# An antibody Fv against a polyketide cyclase

## The starting design and its site

The starting design is an antibody Fv that sits on the C-terminal helix of a polyketide cyclase from Intrasporangiaceae and reaches across to a neighbouring strand and loops. All structures and outcomes described here are model predictions, untested by experiment.

Target sequence: MGRADSEKEPLMPSYTRTTKIDVDQDTAYAYLSKAENLPEYFPRITEVTRKNGSEVNTTAVIEPPGEPEQKVHGTAWFKTDDDARKVEWGSEGSNHYHGELDFDPDGDDASTLRLTLSTESDHPGIEESIDETLATISAKLTEGS

Starting Fv: VH: EVQLVESGGGLVQPGKSLKLSCEASGFDIDDNAMHWVRQAPGRGLESVAYINLKLGKIKYADAVKGRFTVSRDNAKNLLFLQMNILKSEDTAMYYCARLESKKSYWGQGTMVTVSS VL: DIQMTQSPSSLPASLGDRVTINCQASQDLGAALNWYQQKPGKAPKLLIYYASRLADGVPSRFSGSGSGRDSSFTISSLESEDIGSYYCQQTQFIPYTFGPGTKLEIK

Modelled complex:
Amino acid sequence: MGRADSEKEPLMPSYTRTTKIDVDQDTAYAYLSKAENLPEYFPRITEVTRKNGSEVNTTAVIEPPGEPEQKVHGTAWFKTDDDARKVEWGSEGSNHYHGELDFDPDGDDASTLRLTLSTESDHPGIEESIDETLATISAKLTEGS
Amino acid sequence: EVQLVESGGGLVQPGKSLKLSCEASGFDIDDNAMHWVRQAPGRGLESVAYINLKLGKIKYADAVKGRFTVSRDNAKNLLFLQMNILKSEDTAMYYCARLESKKSYWGQGTMVTVSS
Amino acid sequence: DIQMTQSPSSLPASLGDRVTINCQASQDLGAALNWYQQKPGKAPKLLIYYASRLADGVPSRFSGSGSGRDSSFTISSLESEDIGSYYCQQTQFIPYTFGPGTKLEIK
Repeated sequence: MGRADSEKEPLMPSYTRTTKIDVDQDTAYAYLSKAENLPEYFPRITEVTRKNGSEVNTTAVIEPPGEPEQKVHGTAWFKTDDDARKVEWGSEGSNHYHGELDFDPDGDDASTLRLTLSTESDHPGIEESIDETLATISAKLTEGS
Repeated sequence: EVQLVESGGGLVQPGKSLKLSCEASGFDIDDNAMHWVRQAPGRGLESVAYINLKLGKIKYADAVKGRFTVSRDNAKNLLFLQMNILKSEDTAMYYCARLESKKSYWGQGTMVTVSS
Repeated sequence: DIQMTQSPSSLPASLGDRVTINCQASQDLGAALNWYQQKPGKAPKLLIYYASRLADGVPSRFSGSGSGRDSSFTISSLESEDIGSYYCQQTQFIPYTFGPGTKLEIK
């Protein structure tokens, strides 16, 4: 039964970045496991609200070439596994994507954060975007207001 | 308006102690990570300490561990840097700073000179 | 603590020149790298955050790029008000650490 993901070896590219965060894994997970916090570290997402179960309503800003910024509304899924300290999200829309955050301890006061993004949209700069997301997460966890 | 004002600098002899103060206004030091950063005359910027009261986390630069201690007075919104066993290489302008992802706020600094 | 280096340490340049300063870190920073400008007698001013983002009110002639251990800072066309010292700063690991600085001078 658990063969679907491995046998579906997606055509979508997958990017993984791992970094050390200077807070313990429970502090990091507590912040990142709340879907409402996504707009704080994903700059194109401006609002996330709960809908049903694992479904969330999202508002994002897009910048089509040669056009003004536009707001778009959508639905995504957002799931957590507290025992595994795992956060996952994704979209079933025209642009399929899957994101995953995994946490490991690194001593008492730090943790390792691993972000994996699978997306149908393979473009230059995706790894740089993941690095910026991780830097933003680290900043939010270690700075105030 | 965010403001940071350092005080307490001066001339001290090696091996002695000095306590610096940082008065914050326009925000609460309990809610924000704060930094001490120093700059020796003619030299570059060097971090001294990080303090995040909300997380209960304090970290010191290697060069000052065991000699410098941060503390606070919440009622007066003051942050302190206690500097013990001062060395000539501690001579610097000392800044209190609030360093955010997109903005930084710095005081004007207070000068500490460690000389025989 | 994370070790940071910068090159060059001193950079004489002419008005209108394109200027590039490099920064290296002892560990992978991802994008957690800032650039500061400091004028003599003044507190440092943030120019670039997250390696490439322009801070509010900073002219577009300033830019940054890079990730991981290597980053660069560019002024596309040098102006007289750009004289000063420039520092990279890593923000991935606490305490934050700065590069040793680059002194930019007009020829």

Heavy- and light-chain residues carry the prefixes H: and L:, and target residues carry none. Numbering is sequential along each chain, without an antibody numbering scheme.

The light chain covers the acidic stretch of the helix: L:Tyr50 lies against Glu132, Ala135 and Thr136, and L:Arg53 forms a salt bridge with Glu132. Its CDR-L3 meets Thr19, Lys20 and Asp22. The heavy chain surrounds the end of the helix, at Thr142 and Glu143, and the tail that ends in Ser145. Each candidate is made from, and compared with, the best design so far, called the parent sequence.

## CDR-H1 and CDR-L1 along the helix

The first candidate combines H:Ala33Gly and L:Ala31Met, and its predicted engagement of the target wanes. H:Ala33 in CDR-H1 rests against Glu143, whereas the glycine makes a main-chain hydrogen bond to that residue. In CDR-L1, methionine touches Asp131 and Glu132 just as alanine does.

Elsewhere, H:Leu55 gains contact with Val23 and L:Ile94 with Thr142, but L:Ser67 loses its hydrogen bond to Asp131, and H:Glu100 comes close to the like-charged Glu143. Lost packing and charge repulsion may outweigh the gains, though neither substitution can be blamed individually. The parent sequence stays.

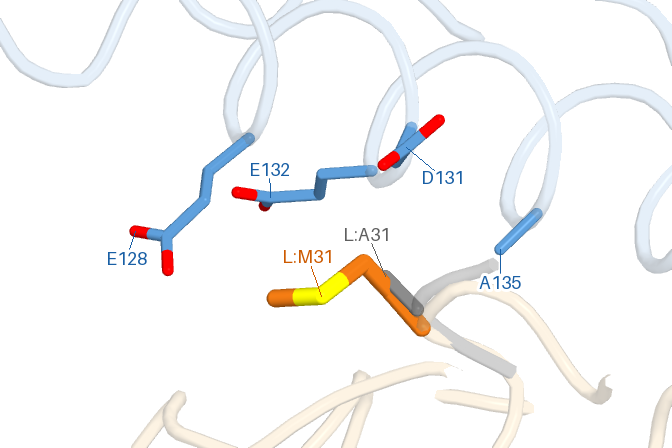
L:Ala31Met is shown near Glu128, Asp131, Glu132 and Ala135, with the old side chain gray, the new one orange and target residues blue. These views use one predicted model apiece and draw its polar contacts as dashes; a bond that most other predictions lack is treated as absent in the text.

## The residues around Thr142

With H:Asn52Gly and L:Tyr96Ser, the binder likely ranks far below the parent sequence. H:Asn52 in CDR-H2 hydrogen-bonds to the backbone of Thr142, while L:Tyr96 in CDR-L3 only grazes that residue. The variant has no reliable placement on the target, so its contacts cannot be read. Removing an amide and an aromatic ring together plausibly strips support from the helix end, and the pair is dropped.

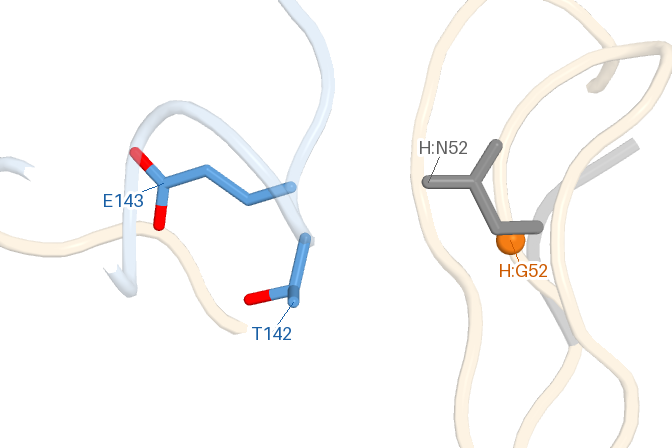
H:Asn52Gly is laid onto the earlier design's pose beside Thr142 and Glu143.

Checked in silico, H:Tyr50Leu with L:Tyr50His looks like a large downgrade in binding. The heavy-chain tyrosine hydrogen-bonds to the Thr142 backbone, which leucine's side chain cannot do. The light-chain tyrosine, in CDR-L2, spreads over Glu132, Ala135 and Thr136, a surface that the smaller histidine would probably cover less well. No convincing complex emerges, and either change could be responsible. Both tyrosines stay.

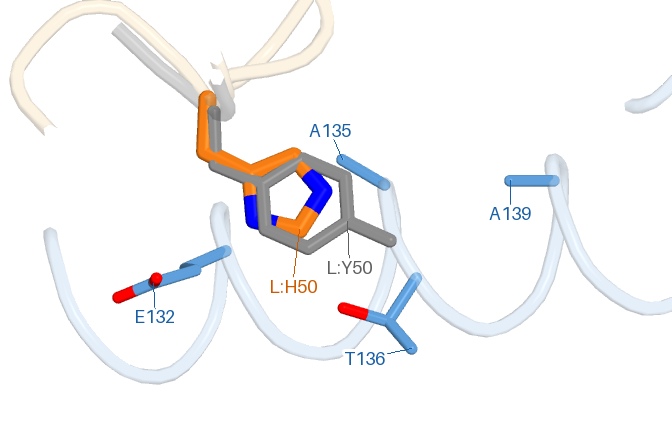
L:Tyr50His is shown with Glu132, Ala135, Thr136 and Ala139.

Predicted binding after H:Tyr50Asp alone is far weaker, and the position of the Fv becomes uncertain. Backbone carbonyls at the end of a helix lack their usual partners and welcome a donor such as the tyrosine hydroxyl. Aspartate is short, negative and ordinarily unable to donate, so it probably cannot take over the bond to Thr142. It is not retained.

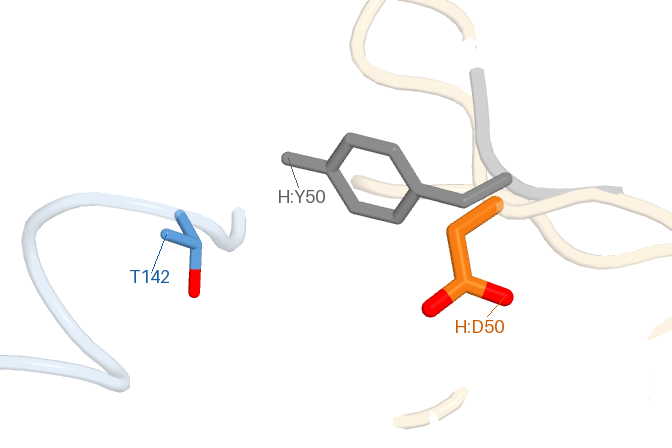
H:Tyr50Asp is superimposed on the earlier design's pose next to Thr142.

## CDR-H3 and CDR-L3

Were the binder to take on H:Ser101Val and L:Ile94Leu, the expected result would be an improvement in binding. H:Ser101 in CDR-H3 hydrogen-bonds to Glu143 through both backbone and side chain; valine gives this up and only brushes Ala139. In CDR-L3, leucine preserves the isoleucine's backbone hydrogen bond and packing with Asp22, and also reaches Thr142.

Around them, H:His35 gains a hydrogen bond to Glu143, L:Tyr50 gains one to the Thr136 backbone, and H:Leu55 meets Val23. The bonds from H:Asp31 to Ser145 and from L:Ser67 to Asp131 disappear. A closer nonpolar fit, with Glu143 finding another partner, may explain the net gain. The two substitutions enter the parent sequence together, their separate shares unknown.

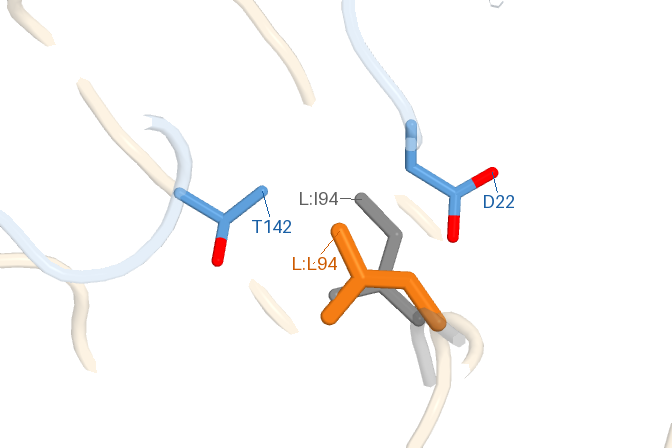
L:Ile94Leu is shown with Asp22 and Thr142.

## CDR-L2 and the acidic face

In the L:Arg53Ser variant, the modelled bond with the target is far weaker than in the parent sequence. The arginine, in CDR-L2, forms a salt bridge with Glu132, and serine has neither its reach nor its charge. This single change leaves no dependable binding geometry, which suggests that the charge pair helps anchor the light chain. Arginine stays.

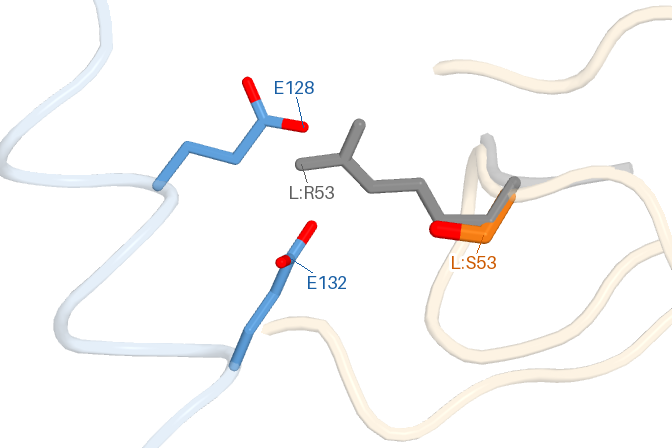
L:Arg53Ser is laid onto the earlier design's pose near Glu128 and Glu132.

## The helix end and the neighbouring strand

Predicted engagement of the target by the variant carrying H:Tyr50Arg and L:Phe93Tyr wanes sharply. In the current parent sequence, H:Tyr50 both hydrogen-bonds to Thr142 and packs against it, while L:Phe93 in CDR-L3 leans on Lys20 in the strand. The variant cannot be placed with confidence.

Arginine can donate hydrogen bonds, but like leucine and aspartate it lacks the ring that holds a hydroxyl in position. That shared lack could account for all three results, although the hydroxyl added at L:93 is not assessed separately. Neither substitution is kept.

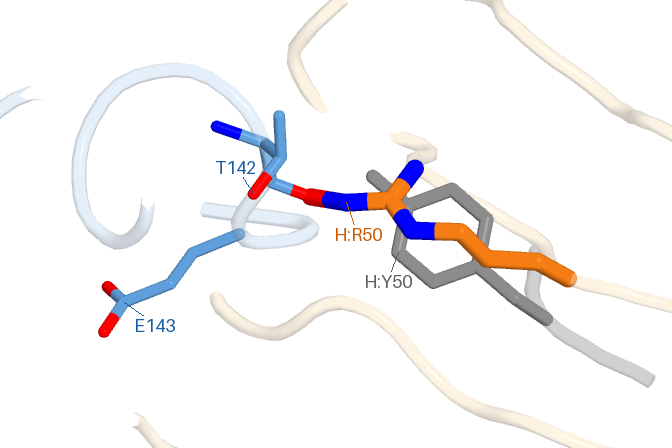
H:Tyr50Arg is shown beside Thr142 and Glu143.

With L:Tyr96Asp, the binder likely ranks far below the parent sequence. By this stage L:Tyr96 packs against Glu143 and hydrogen-bonds to it. Aspartate would remove the ring and bring one carboxylate toward another, and no settled pose is found. Together with the earlier serine variant, this suggests a need for tyrosine's size and reach, and tyrosine remains.

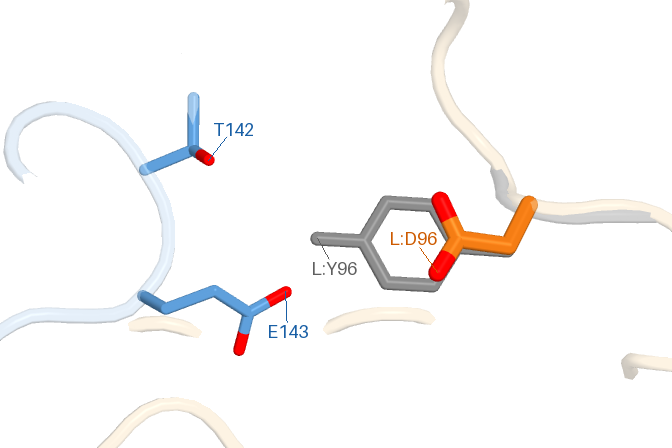
L:Tyr96Asp is overlaid on the earlier design's pose with Thr142 and Glu143.

The computed assessment of H:Asn52Asp with L:Gly30Tyr points to a large downgrade. Aspartate keeps the shape of H:Asn52 but, like glycine, has no side-chain donor for the Thr142 backbone. L:Gly30 in CDR-L1 lies just within reach of Asp131, where a tyrosine might crowd the target. With no trustworthy complex to inspect, both explanations remain open, and the pair is set aside.

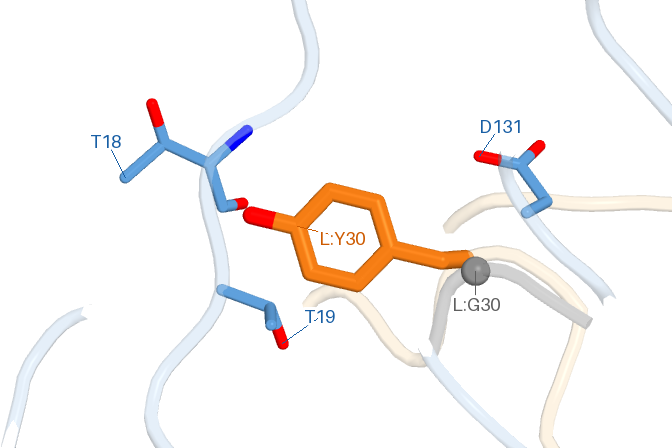
L:Gly30Tyr is laid onto the earlier design's pose near Thr18, Thr19 and Asp131.

## CDR-H1 and the target's tail

Binding after H:Ile29Phe is predicted to be stronger. Neither isoleucine nor phenylalanine at this CDR-H1 position makes a lasting contact with the target, but nearby H:Asp31 recovers its main-chain hydrogen bond with Ser145. This position usually points into the antibody domain, so the ring may act indirectly by seating the loop. The substitution joins the parent sequence.

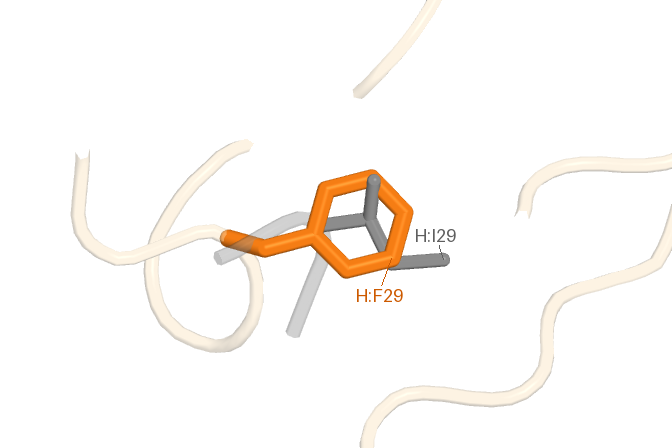
H:Ile29Phe is shown with no target residue close enough to be drawn.

Were the binder to adopt H:Ala33Tyr and H:Arg98Gly, a large loss of binding would be expected. H:Ala33 now both packs on Glu143 and shares a main-chain hydrogen bond with it, while H:Arg98, at the base of CDR-H3, lightly touches Ser145. The variant yields no credible pose. Tyrosine may be too bulky for so close an approach, and glycine may loosen CDR-H3, but the effects cannot be separated. Neither is carried forward.

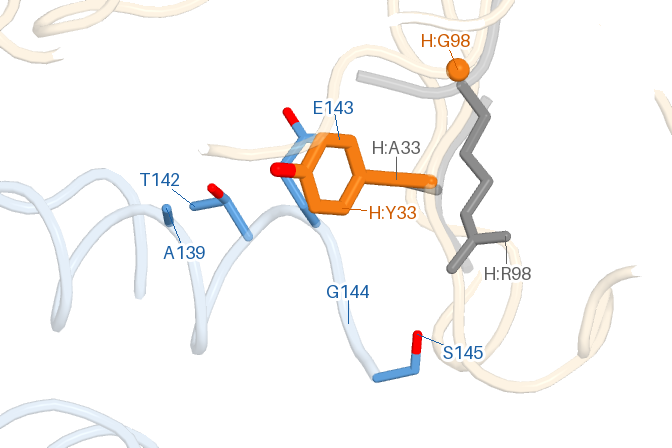
H:Ala33Tyr and H:Arg98Gly are superimposed on the earlier design's pose with Ala139, Thr142, Glu143, Gly144 and Ser145.

In the H:Asn32Lys variant, the modelled bond with the target is about as strong as in the parent sequence. The asparagine skims Glu143, Gly144 and Ser145, whereas lysine hydrogen-bonds to the Ser145 backbone. However, H:Asp31 loses its bond to Ser145, and H:His35 and L:Tyr96 lose theirs to Glu143. H:Glu100 also presses against Glu143, bringing like charges together. The gains and losses appear to cancel, and asparagine stays.

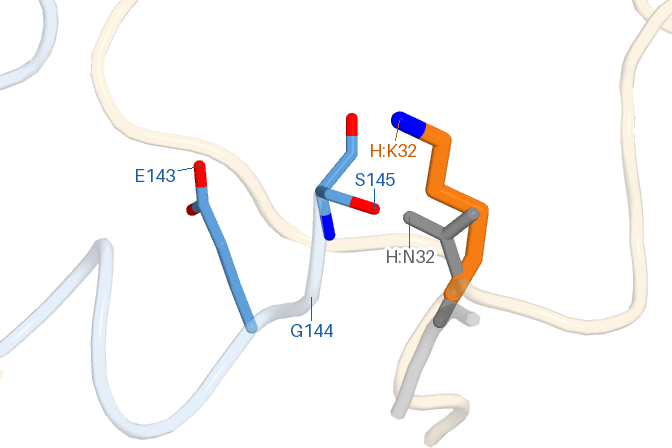
H:Asn32Lys is shown with Glu143, Gly144 and Ser145.

## Around Glu132 and Glu143

Predicted engagement of the target by the variant with H:Glu100Gln and L:Ser52Arg intensifies. Neither original residue has a steady target contact in the parent sequence. The new arginine in CDR-L2 forms a salt bridge with Glu132, alongside L:Arg53, while the glutamine in CDR-H3 lightly touches Glu143, Gly144 and Ser145.

Both changes make the binder less negative opposite an acidic surface, and glutamine removes the repulsion with Glu143 seen in some earlier candidates. Either or both could supply the gain, and both pass into the parent sequence.

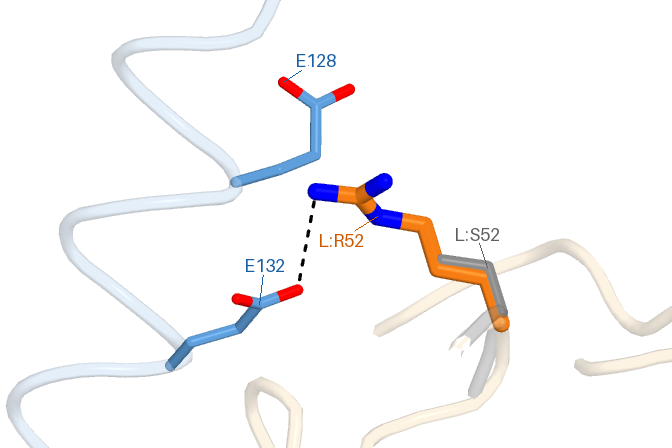
L:Ser52Arg is shown near Glu128 and Glu132.

With H:Ala33Glu, the binder likely ranks far below the parent sequence. Alanine fits against Glu143 and allows the two backbones to hydrogen-bond. Glutamate would add bulk and like charge there, and the model gives no firm placement. Taken with the glycine and tyrosine candidates, this suggests a space suited to a methyl group. Alanine is kept.

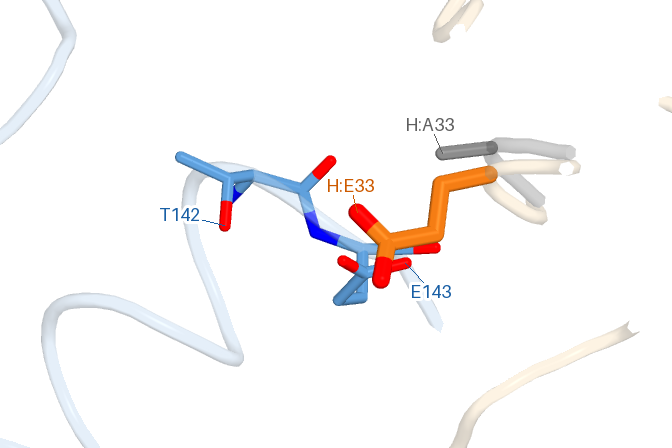
H:Ala33Glu is laid onto the earlier design's pose beside Thr142 and Glu143.

## The assembled interface

The best design overall carries H:Ile29Phe, H:Glu100Gln, H:Ser101Val, L:Ser52Arg and L:Ile94Leu. It is predicted to bind far better than the starting design, and its interface is modelled with confidence.

Final Fv: VH: EVQLVESGGGLVQPGKSLKLSCEASGFDFDDNAMHWVRQAPGRGLESVAYINLKLGKIKYADAVKGRFTVSRDNAKNLLFLQMNILKSEDTAMYYCARLQVKKSYWGQGTMVTVSS VL: DIQMTQSPSSLPASLGDRVTINCQASQDLGAALNWYQQKPGKAPKLLIYYARRLADGVPSRFSGSGSGRDSSFTISSLESEDIGSYYCQQTQFLPYTFGPGTKLEIK

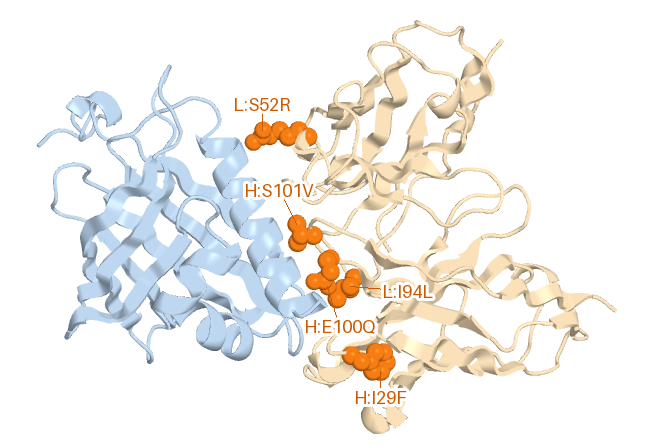
The whole final complex shows the target in pale blue, the binder in pale orange and the side chains that differ from the start as orange spheres.

At the end of the target helix, the predictions favor hydrogen-bond donors and a close fit. H:Tyr50 and H:Asn52 address the Thr142 backbone, while H:His35, L:Tyr96 and the small H:Ala33 surround Glu143. H:Asp31 and H:Arg98 hold the Ser145 backbone, with Phe at H:29 probably supporting CDR-H1 from behind.

Further along the helix, they favor the aromatic L:Tyr50 over Ala135 and Thr136, and arginines at L:52 and L:53 facing Glu132. On the adjacent strand and loops, the design uses the polar L:Gln92 for Thr19 and Lys20, H:Lys57 for the backbones of Asp22 and Asp109, and leucines at L:94 and H:55 for packing on Asp22 and Val23.

The clearest warnings, from single substitutions, are against acidic side chains at H:33, H:50 and L:96 and against giving up L:Arg53. Paired substitutions also caution against bulk at H:33 and loss of the amide at H:52. Overall, the predictions favor a binder that is positive opposite Glu132, and snug, rich in donors and free of acidic side chains around Thr142 and Glu143.